Fitting a minibinder to a YbjN domain-containing protein

How do you cover a surface that mixes greasy helices, the hydrogen-bonding edge of a strand and loops dotted with charges? That is the problem at this site on a YbjN domain-containing protein from Streptomycetaceae, and we approach it with a 65-residue minibinder. All structures and binding effects here are computed estimates that have not been tested by experiment.

The target sequence is: MTTTWLDFTSLLVKTLGPESVEVDTEKGTTMTAVFEQSLKLSDGTTKKRYQDLHFEYDGENADWIAVTSFIGPADRIDIPALLAFLGEDWKLPAVVVDEQLALRHHFGLPETDGGKGTEAVNKEVLDKAFASAVVVGSLADFLEAHIMEQDEE

The starting binder is: GKKDYWTVNAPVYDDDGNVVETLTLNFVLGRDEKTGKWKMEMEIKGKNVDESNELLKKNLKKFLR

Co-folded model of the target and the binder:
């Protein structure tokens, strides 16, 4: 038996707080979490920023979670050139989703019946989700700030 | 407390296409002990971080249409 989507979303609401998480109860397959981060901007300052992470249950045949964070509208970006640069220089593949440049990562939910206690299973779930959140969310926010945002004083 | 989750090595280029320096972008996650909130933090390491980060923005903005 595998950790359910409900188990996952309930754990994230408990861990991050209900003010940071919006679960779509009508569809039952999506959730948005907001993470605070400190980002060093190009002007040398460090500012508190907020980045949305979109989690979705990705398949009936596997208990996989997709996490996505957006960088900016694809039609404003030289997509072929940027994807090549990110892949070659940063070793970071990016995708276009819903006409937006994005970073996306997938992770599987752990089994719940293999002799592990609830606390150990919950820790594994959070470790996976947080690893994906950092890669996807922090990098997407950095790229958004450096590419899309104007230099304003 | 903090855990490094990902590192990017980001070469920074001058106008002639020469690498000026390579910044190290470390991405970490930690819990703020005062608030209990989880926060993401990016650390930038390099020789001339402020100047190079500004130049990196210039490098990346070339991909805007």
């Amino acid at each position: 038996m595998t950790t359910t989507w409900l188990d996952f979303t309930s754990l994230l609401v408990k861990t991050l707080g209900p003010e940071s998480v919006e679960v779509d109860t009508e569809k039952g397959t999506t959730m948005t979490a907001v993470f605070e981060q400190s980002l060093k901007l190009s002007d040398g300052t460090t500012k508190k920023r907020y980045q949305d992470l979109h989690f979705e249950y990705d398949g009936e045949n596997a208990d996989w979670i997709a996490v996505t964070s957006f960088i900016g509208p694809a039609d404003r970006i030289d997509i072929p050139a940027l994807l090549a640069f990110l892949g070659e220089d940063w070793k970071l593949p990016a995708v276009v989703v819903d006409e937006q440049l994005a970073l996306r990562h997938h992770f599987g939910l752990p089994e719940t019946d293999g002799g592990k206690g609830t606390e150990a299973v919950n820790k594994e779930v959070l470790d996976k989700a947080f690893a994906s959140a950092v890669v996807v969310g922090s990098l997407a926010d950095f790229l958004e700030a450096h590419i899309m945002e104007q230099d304003e004083e | 407390g903090k855990k490094d989750y990902w590192t990017v090595n980001a070469p920074v280029y001058d106008d002639d296409g020469n690498v000026v320096e390579t910044l190290t972008l470390n991405f970490v996650l930690g819990r703020d002990e005062k608030t209990g909130k989880w926060k993401m933090e990016m650390e930038i390491k390099g020789k001339n971080v402020d100047e190079s980060n500004e130049l990196l923005k210039k490098n990346l903005k070339k991909f805007l249409r």

Each variant is made from the best design so far and compared with it. Edits always refer to the binder.

Could you tell me whether Trp6Ala improves the binder's affinity for the target? Yes, predicted affinity improves. Position 6 lies on the binder's first strand, where tryptophan rests against target Val135. Alanine reaches the same valine with only a methyl group, and elsewhere a close approach between two negative charges, binder Glu54 and target Asp151, disappears. The indole may simply be more bulk than this spot comfortably holds. Trp6Ala is carried forward.

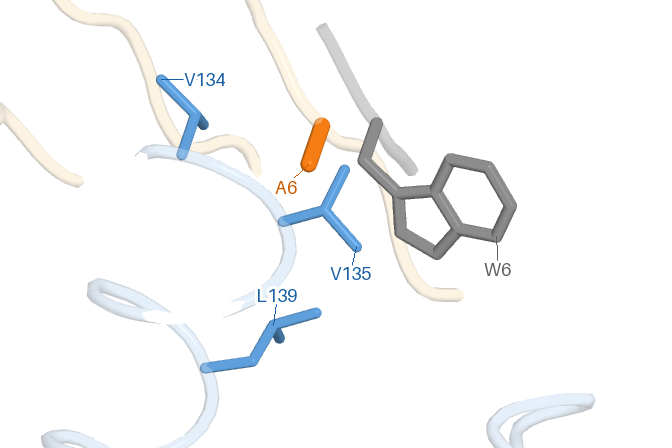
Trp6Ala is shown with the old side chain in gray, the new one in orange, and target Val134, Val135 and Leu139 in blue. Dashes in these pictures mark polar contacts in a single prediction; the text goes by what most predictions agree on, which may be fewer bonds.

Compared with the best design so far, does the Leu64Phe version bind better? No, modeled binding declines. In the binder's tail, leucine touches target Arg76 and Met148, and phenylalanine adds Ile147. Binder Lys61 also comes against Ile147, but loses its hydrogen bond to the backbone of target Glu149. The larger ring may disturb its neighbors by more than the added contact repays, so leucine stays.

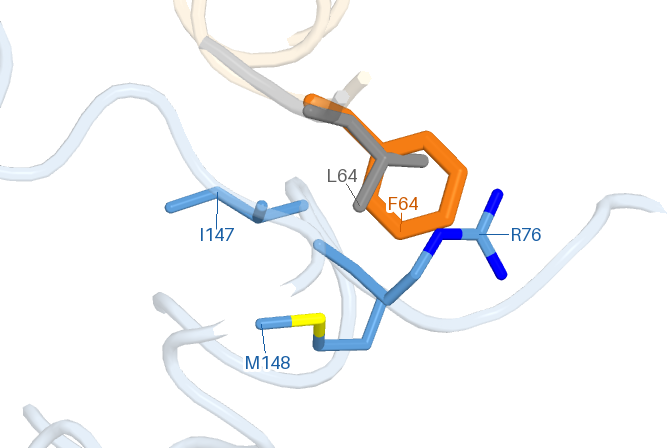
Leu64Phe is shown beside target Arg76, Ile147 and Met148.

With Lys39Tyr and Arg65Val together, is binding tightened or loosened? Seemingly neither, according to the prediction. On the binder's third strand, tyrosine stays against target Glu36 but gives up lysine's salt bridge to it and a hydrogen bond to target Ser38. At the binder's end, valine retains the backbone hydrogen bond to target Arg76, which needs no particular side chain, and the packing along Arg76 to Asp78. The separate effects are unknown, and neither edit is kept.

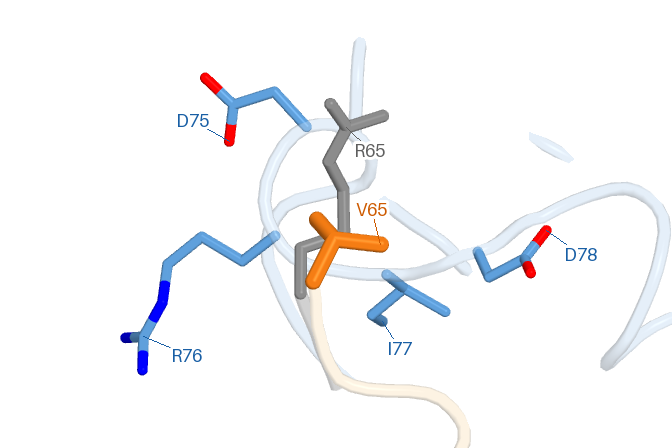
Arg65Val is shown along target Asp75, Arg76, Ile77 and Asp78.

Would the Phe27Thr variant hurt the binder's grip? No, it is predicted to improve it. From the binder's second strand, phenylalanine lies against target Ser138, Leu139 and Phe142. Threonine instead meets Val134 and Ser138 and forms a hydrogen bond with that serine. Binder Glu41, Met42 and Asn53 also gain contacts. A small hydroxyl-bearing side chain plausibly suits this polar spot on a largely greasy helix and lets its neighbors settle closer. Phe27Thr joins the design.

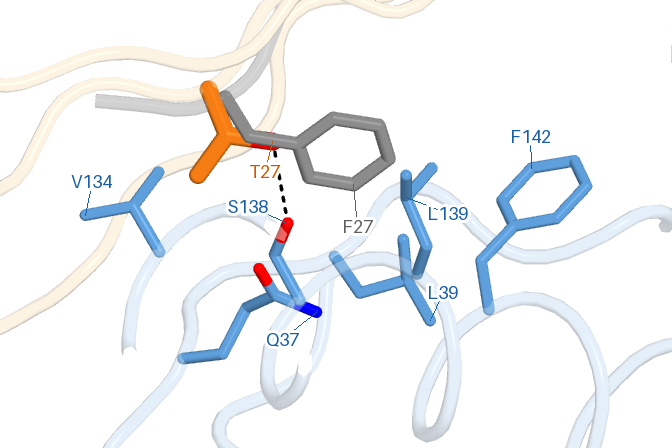
Phe27Thr is shown with target Val134, Ser138, Leu139 and Phe142.

Does the Asn53Tyr variant gain or lose affinity? Neither; computed affinity is about unchanged. Asparagine, on the binder's helix, hydrogen-bonds to target His146 and the backbone of target Lys40 and Leu41. Tyrosine keeps the histidine bond and exchanges the others for packing against target Phe142 and His146. Binder Met42 gains a backbone hydrogen bond to target Lys40, while binder Asp50 loses its salt bridge there. The gains and losses appear to cancel, and asparagine stays.

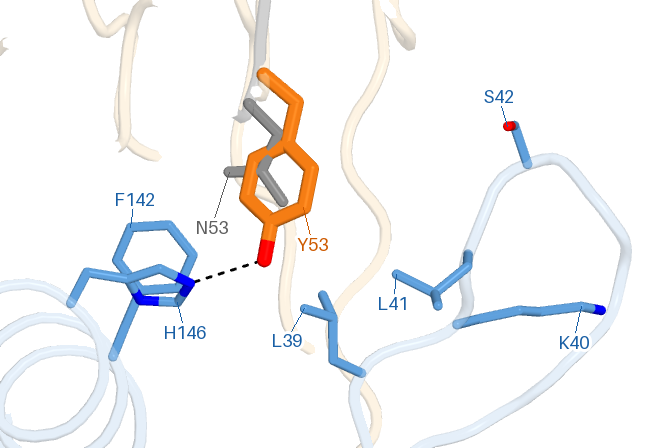
Asn53Tyr is shown with target Lys40, Leu41, Phe142 and His146.

With Asp4Tyr and Leu64Val, does the binder become less sticky toward the target? No, it is predicted to become stickier. Aspartate on the binder's first strand sits near the like charge of target Asp127. Tyrosine replaces that likely repulsion with a hydrogen bond and lies against target Asp127, Phe130 and Val134. In the tail, valine only grazes target Arg76 and Ile147, whereas leucine rests on Ile147 and Met148. The tyrosine offers the easier explanation, but neither edit is tested alone, so credit belongs to the pair. Both are carried forward.

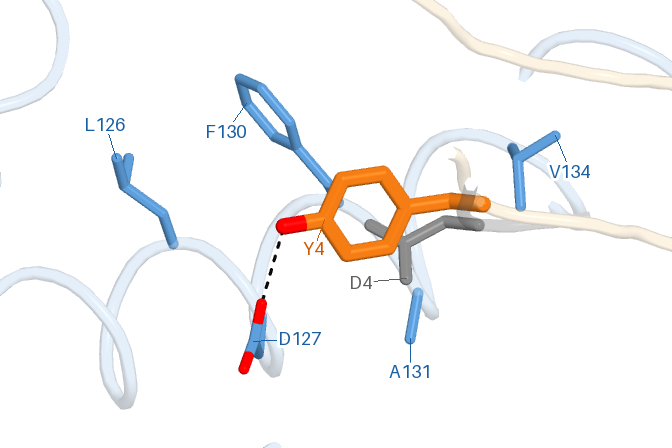
Asp4Tyr is shown with target Asp127, Phe130, Ala131 and Val134.

Can you say whether Lys57Asn improves affinity? No, predicted affinity is steady. Both side chains reach from the binder's helix to target Ser42 and His146, while a hydrogen bond moves from the backbone of target Glu149 to that of His146. Binder Lys61 picks up a salt bridge with target Asp151. A positive charge at position 57 seems dispensable, but removing it brings no advantage, and lysine remains.

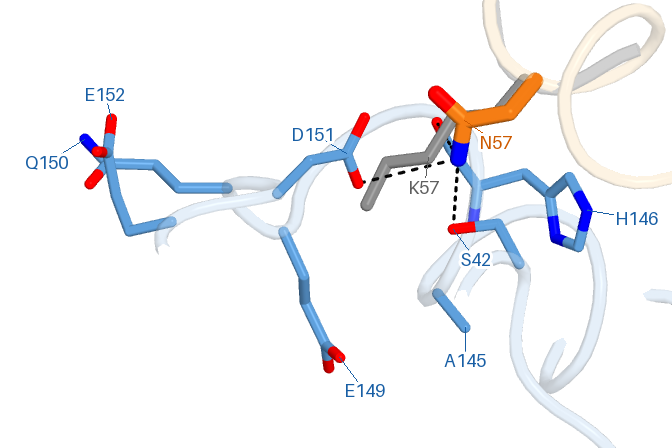
Lys57Asn is shown with target Ser42, His146, Glu149 and Asp151.

Set against the best design so far, has the Lys61Arg version improved binding? No, modeled binding is on a par. Lysine, late in the binder's helix, touches target Ile147 and hydrogen-bonds to the backbone of Ile147 and Glu149. Arginine keeps only the bond to Ile147, while binder Val64 gains packing on that residue, perhaps making up the difference. The edit is set aside.

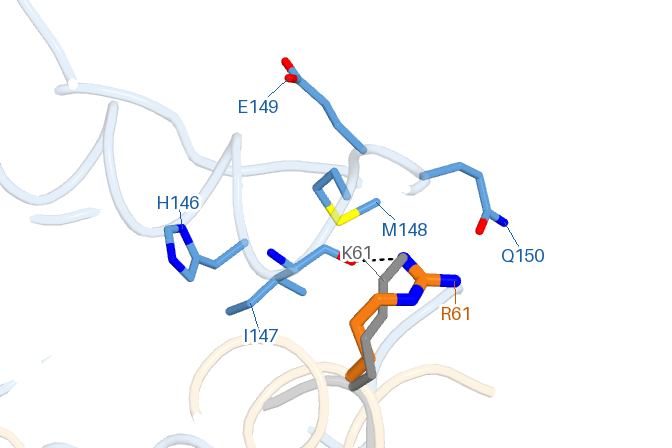
Lys61Arg is shown beside target His146, Ile147, Met148 and Glu149.

With Asn53Tyr made now that the binder carries Tyr4 and Val64, is binding tightened or loosened? Neither, by the look of the prediction. Tyrosine again lies on target Phe142 and His146 and keeps the histidine hydrogen bond, at the cost of the bond to the backbone of target Leu41. Target Lys40 switches its salt bridge from binder Asp50 to binder Glu43. This looks like another even trade, and it is not adopted.

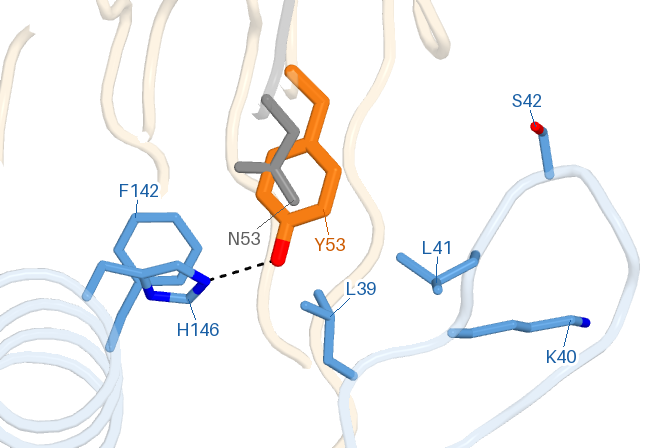
Asn53Tyr is shown among target Leu39, Lys40, Leu41, Phe142 and His146.

Would Lys2Ser weaken the binder's hold? No, binding is expected to hold steady. In the binder's opening loop, lysine is close to another positive charge, target Lys123. Serine removes that pairing and only brushes the target lysine. Repulsion between flexible side chains near a chain end may cost little in the first place. Binder Lys2 stays.

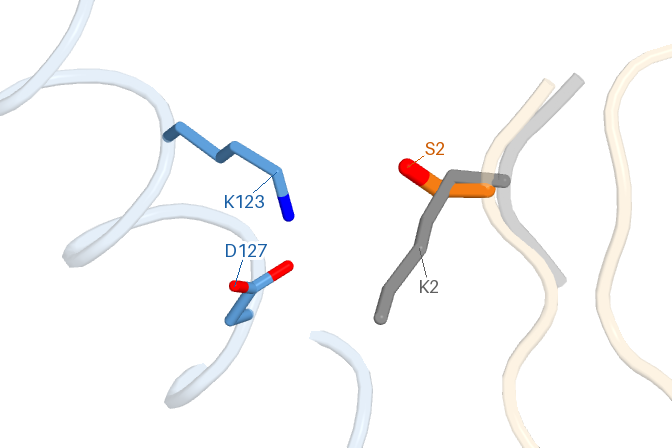
Lys2Ser is shown near target Lys123 and Asp127.

Is affinity gained or lost in the Met40Ile variant? It is lost, and the predicted drop is large. Methionine extends from the binder's third strand to Phe35 and Gln37 on the target's strand and Ala133, Val134 and Ser138 on its helix. Isoleucine preserves the backbone hydrogen bonds to target Glu36 and Ser38 but no longer reaches Ala133 or Val134. Some packing appears elsewhere, while binder Asp50 loses a salt bridge and binder Asn53 a hydrogen bond. Both side chains are hydrophobic, so shape is the likely issue: a shorter, branched one cannot fill the same space. Methionine is retained.

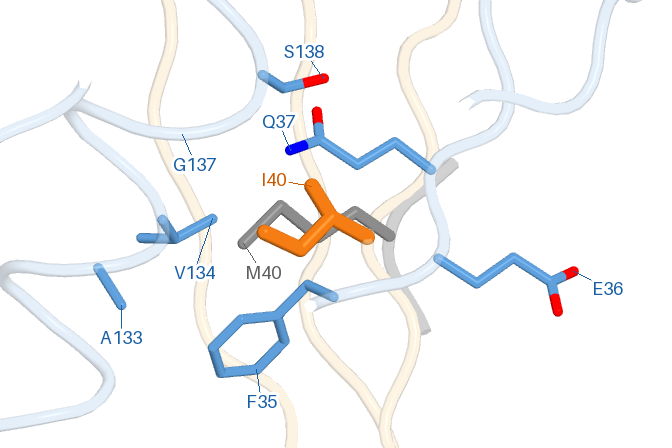
Met40Ile is shown with target Phe35, Gln37, Ala133, Val134 and Ser138.

Does Arg65Lys leave the binder less sticky? No, it is modeled as about equally sticky. At the binder's end, lysine reproduces arginine's backbone hydrogen bond to target Arg76 and its packing on Arg76 and Ile77. Together with the earlier variant containing valine here, this suggests that backbone placement matters more than side-chain identity. Arginine is left in place.

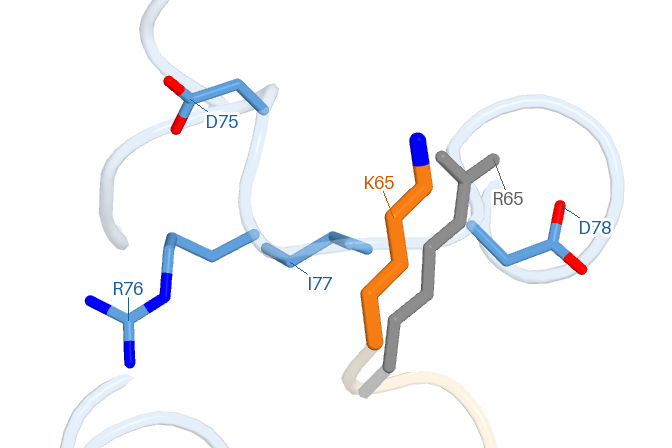
Arg65Lys is shown along target Asp75, Arg76, Ile77 and Asp78.

Could you tell me whether Tyr5Glu and Lys57Arg together improve affinity? No, computed affinity is steady. Position 5, on the binder's first strand, scarcely meets target Val134 with either side chain. Arginine at 57 keeps lysine's contacts and adds a salt bridge to target Asp151 and a hydrogen bond to the backbone of target His146. The contacts do not explain why these additions bring no net gain. Neither edit goes forward.

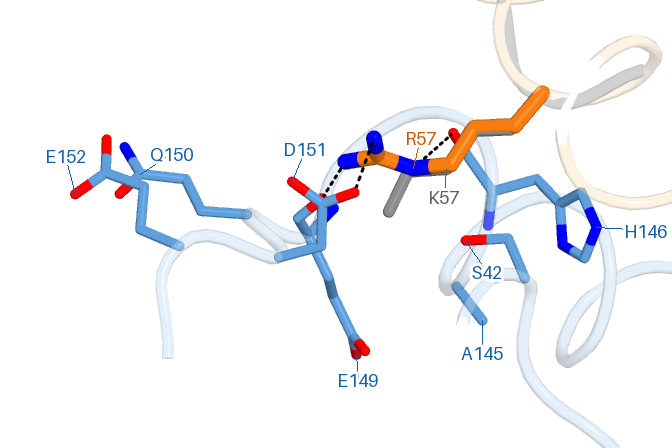
Lys57Arg is shown with target Ser42, His146, Glu149 and Asp151.

Does the version with Ala6Gly and Thr27Ser bind better than the best design so far? No, predicted binding is comparable. Glycine reduces alanine's packing on target Val134 and Val135 to a light touch. Serine sheds threonine's packing but preserves the hydrogen bond to target Ser138. Binder Leu25 and Met42 now reach target Leu139, which may compensate. Small residues seem to suit both strand positions, but shrinking them further together adds nothing, so Ala6 and Thr27 remain.

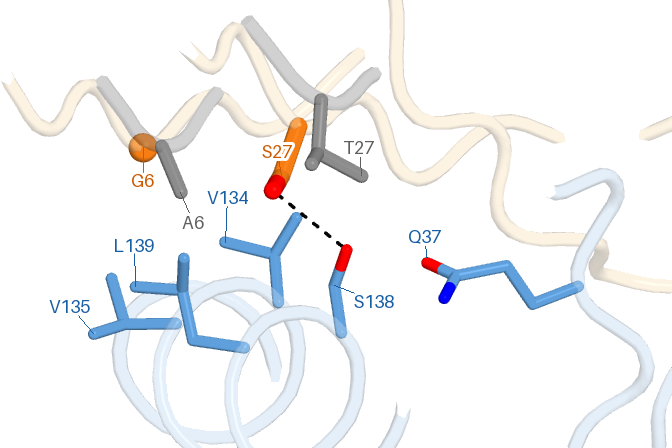
Ala6Gly and Thr27Ser are shown with target Val134, Val135, Ser138 and Leu139.

Do Lys2Pro and Asn53Tyr together tighten or loosen binding? Seemingly neither, in the model. Proline removes the charge near target Lys123 and makes no lasting contact of its own. Tyrosine lies against target Leu41, Phe142 and His146 and keeps the histidine hydrogen bond, again giving up the bond to the Leu41 backbone. The result agrees with the earlier single edits at both positions, and the pair is not kept.

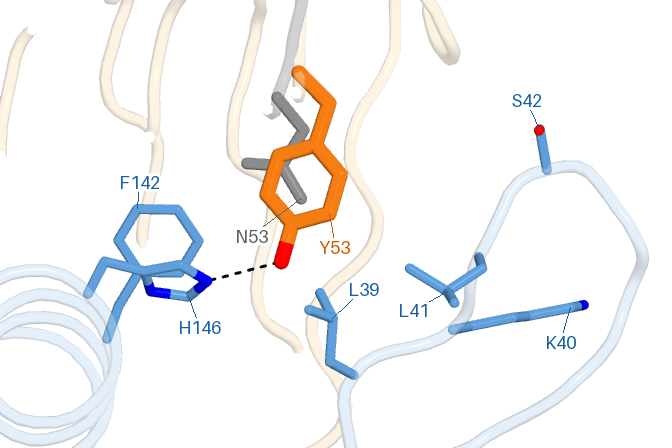
Asn53Tyr is shown beside target Leu41, Ser42, Phe142 and His146.

Would the Tyr5Leu variant hurt the binder's grip? No, predicted binding holds steady. Leucine, like tyrosine, only skims target Val134 from the binder's first strand. With so little contact, the side chain probably has little influence, which also fits the variant with glutamate here. Tyrosine stays.

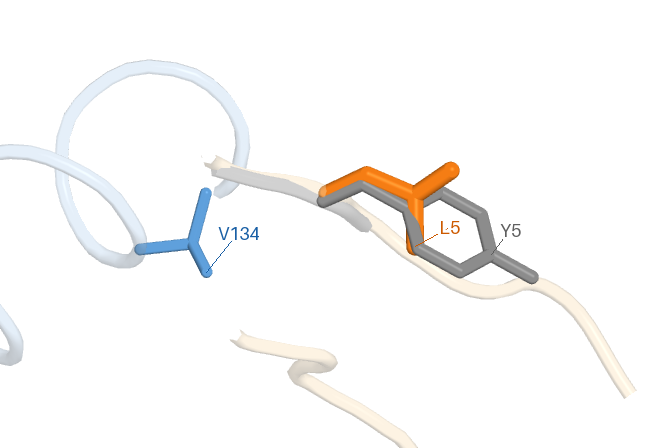
Tyr5Leu is shown near target Val134.

The best design overall carries Asp4Tyr, Trp6Ala, Phe27Thr and Leu64Val. It is predicted to bind far better than the starting binder, and its interface is modeled with confidence.

Its sequence is: GKKYYATVNAPVYDDDGNVVETLTLNTVLGRDEKTGKWKMEMEIKGKNVDESNELLKKNLKKFVR

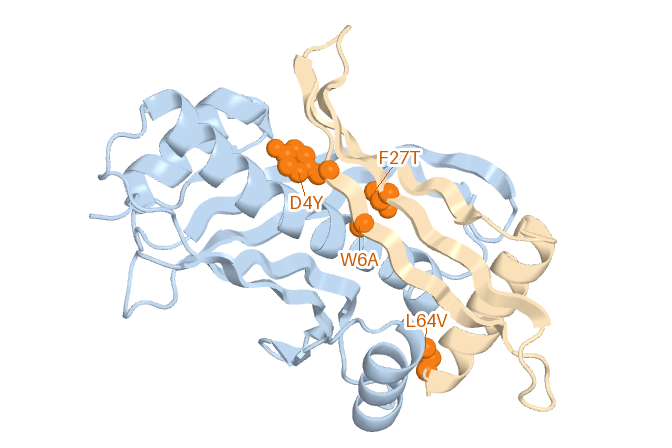
The whole final complex is shown with the target in pale blue, the binder in pale orange and the side chains that differ from the start as orange spheres.

What, then, does this target want from a binder? The predictions favor a strand that pairs with the backbone of target Glu36 and Ser38 through binder Met40 and Met42, with a long, unbranched side chain at 40 reaching target Ala133 and Val134. Facing that same target helix, they favor a small residue at binder position 6 and a small hydroxyl-bearing one at 27 to meet target Ser138. Tyrosine at 4, near target Asp127, and valine at 64 are favored as a pair.

The modeled interface also rests on binder Val8, Ala10, Leu25, Leu56, Leu60 and Phe63, which cover the greasy surface around target Phe85, Trp90 and Phe142, although no variant tests them. The binder's helix supplies hydrogen bonds from positions 53, 57 and 61, and positions 63 and 65 attach through their backbones. Positions 2, 5, 53, 57, 61 and 65 accept the substitutions tried with little predicted change.

The predictions argue against isoleucine at binder position 40 above all, and against bulky aromatic rings at 6, 27 and 64. They favor side chains that fit the available space and polarity over those that merely touch more of the target.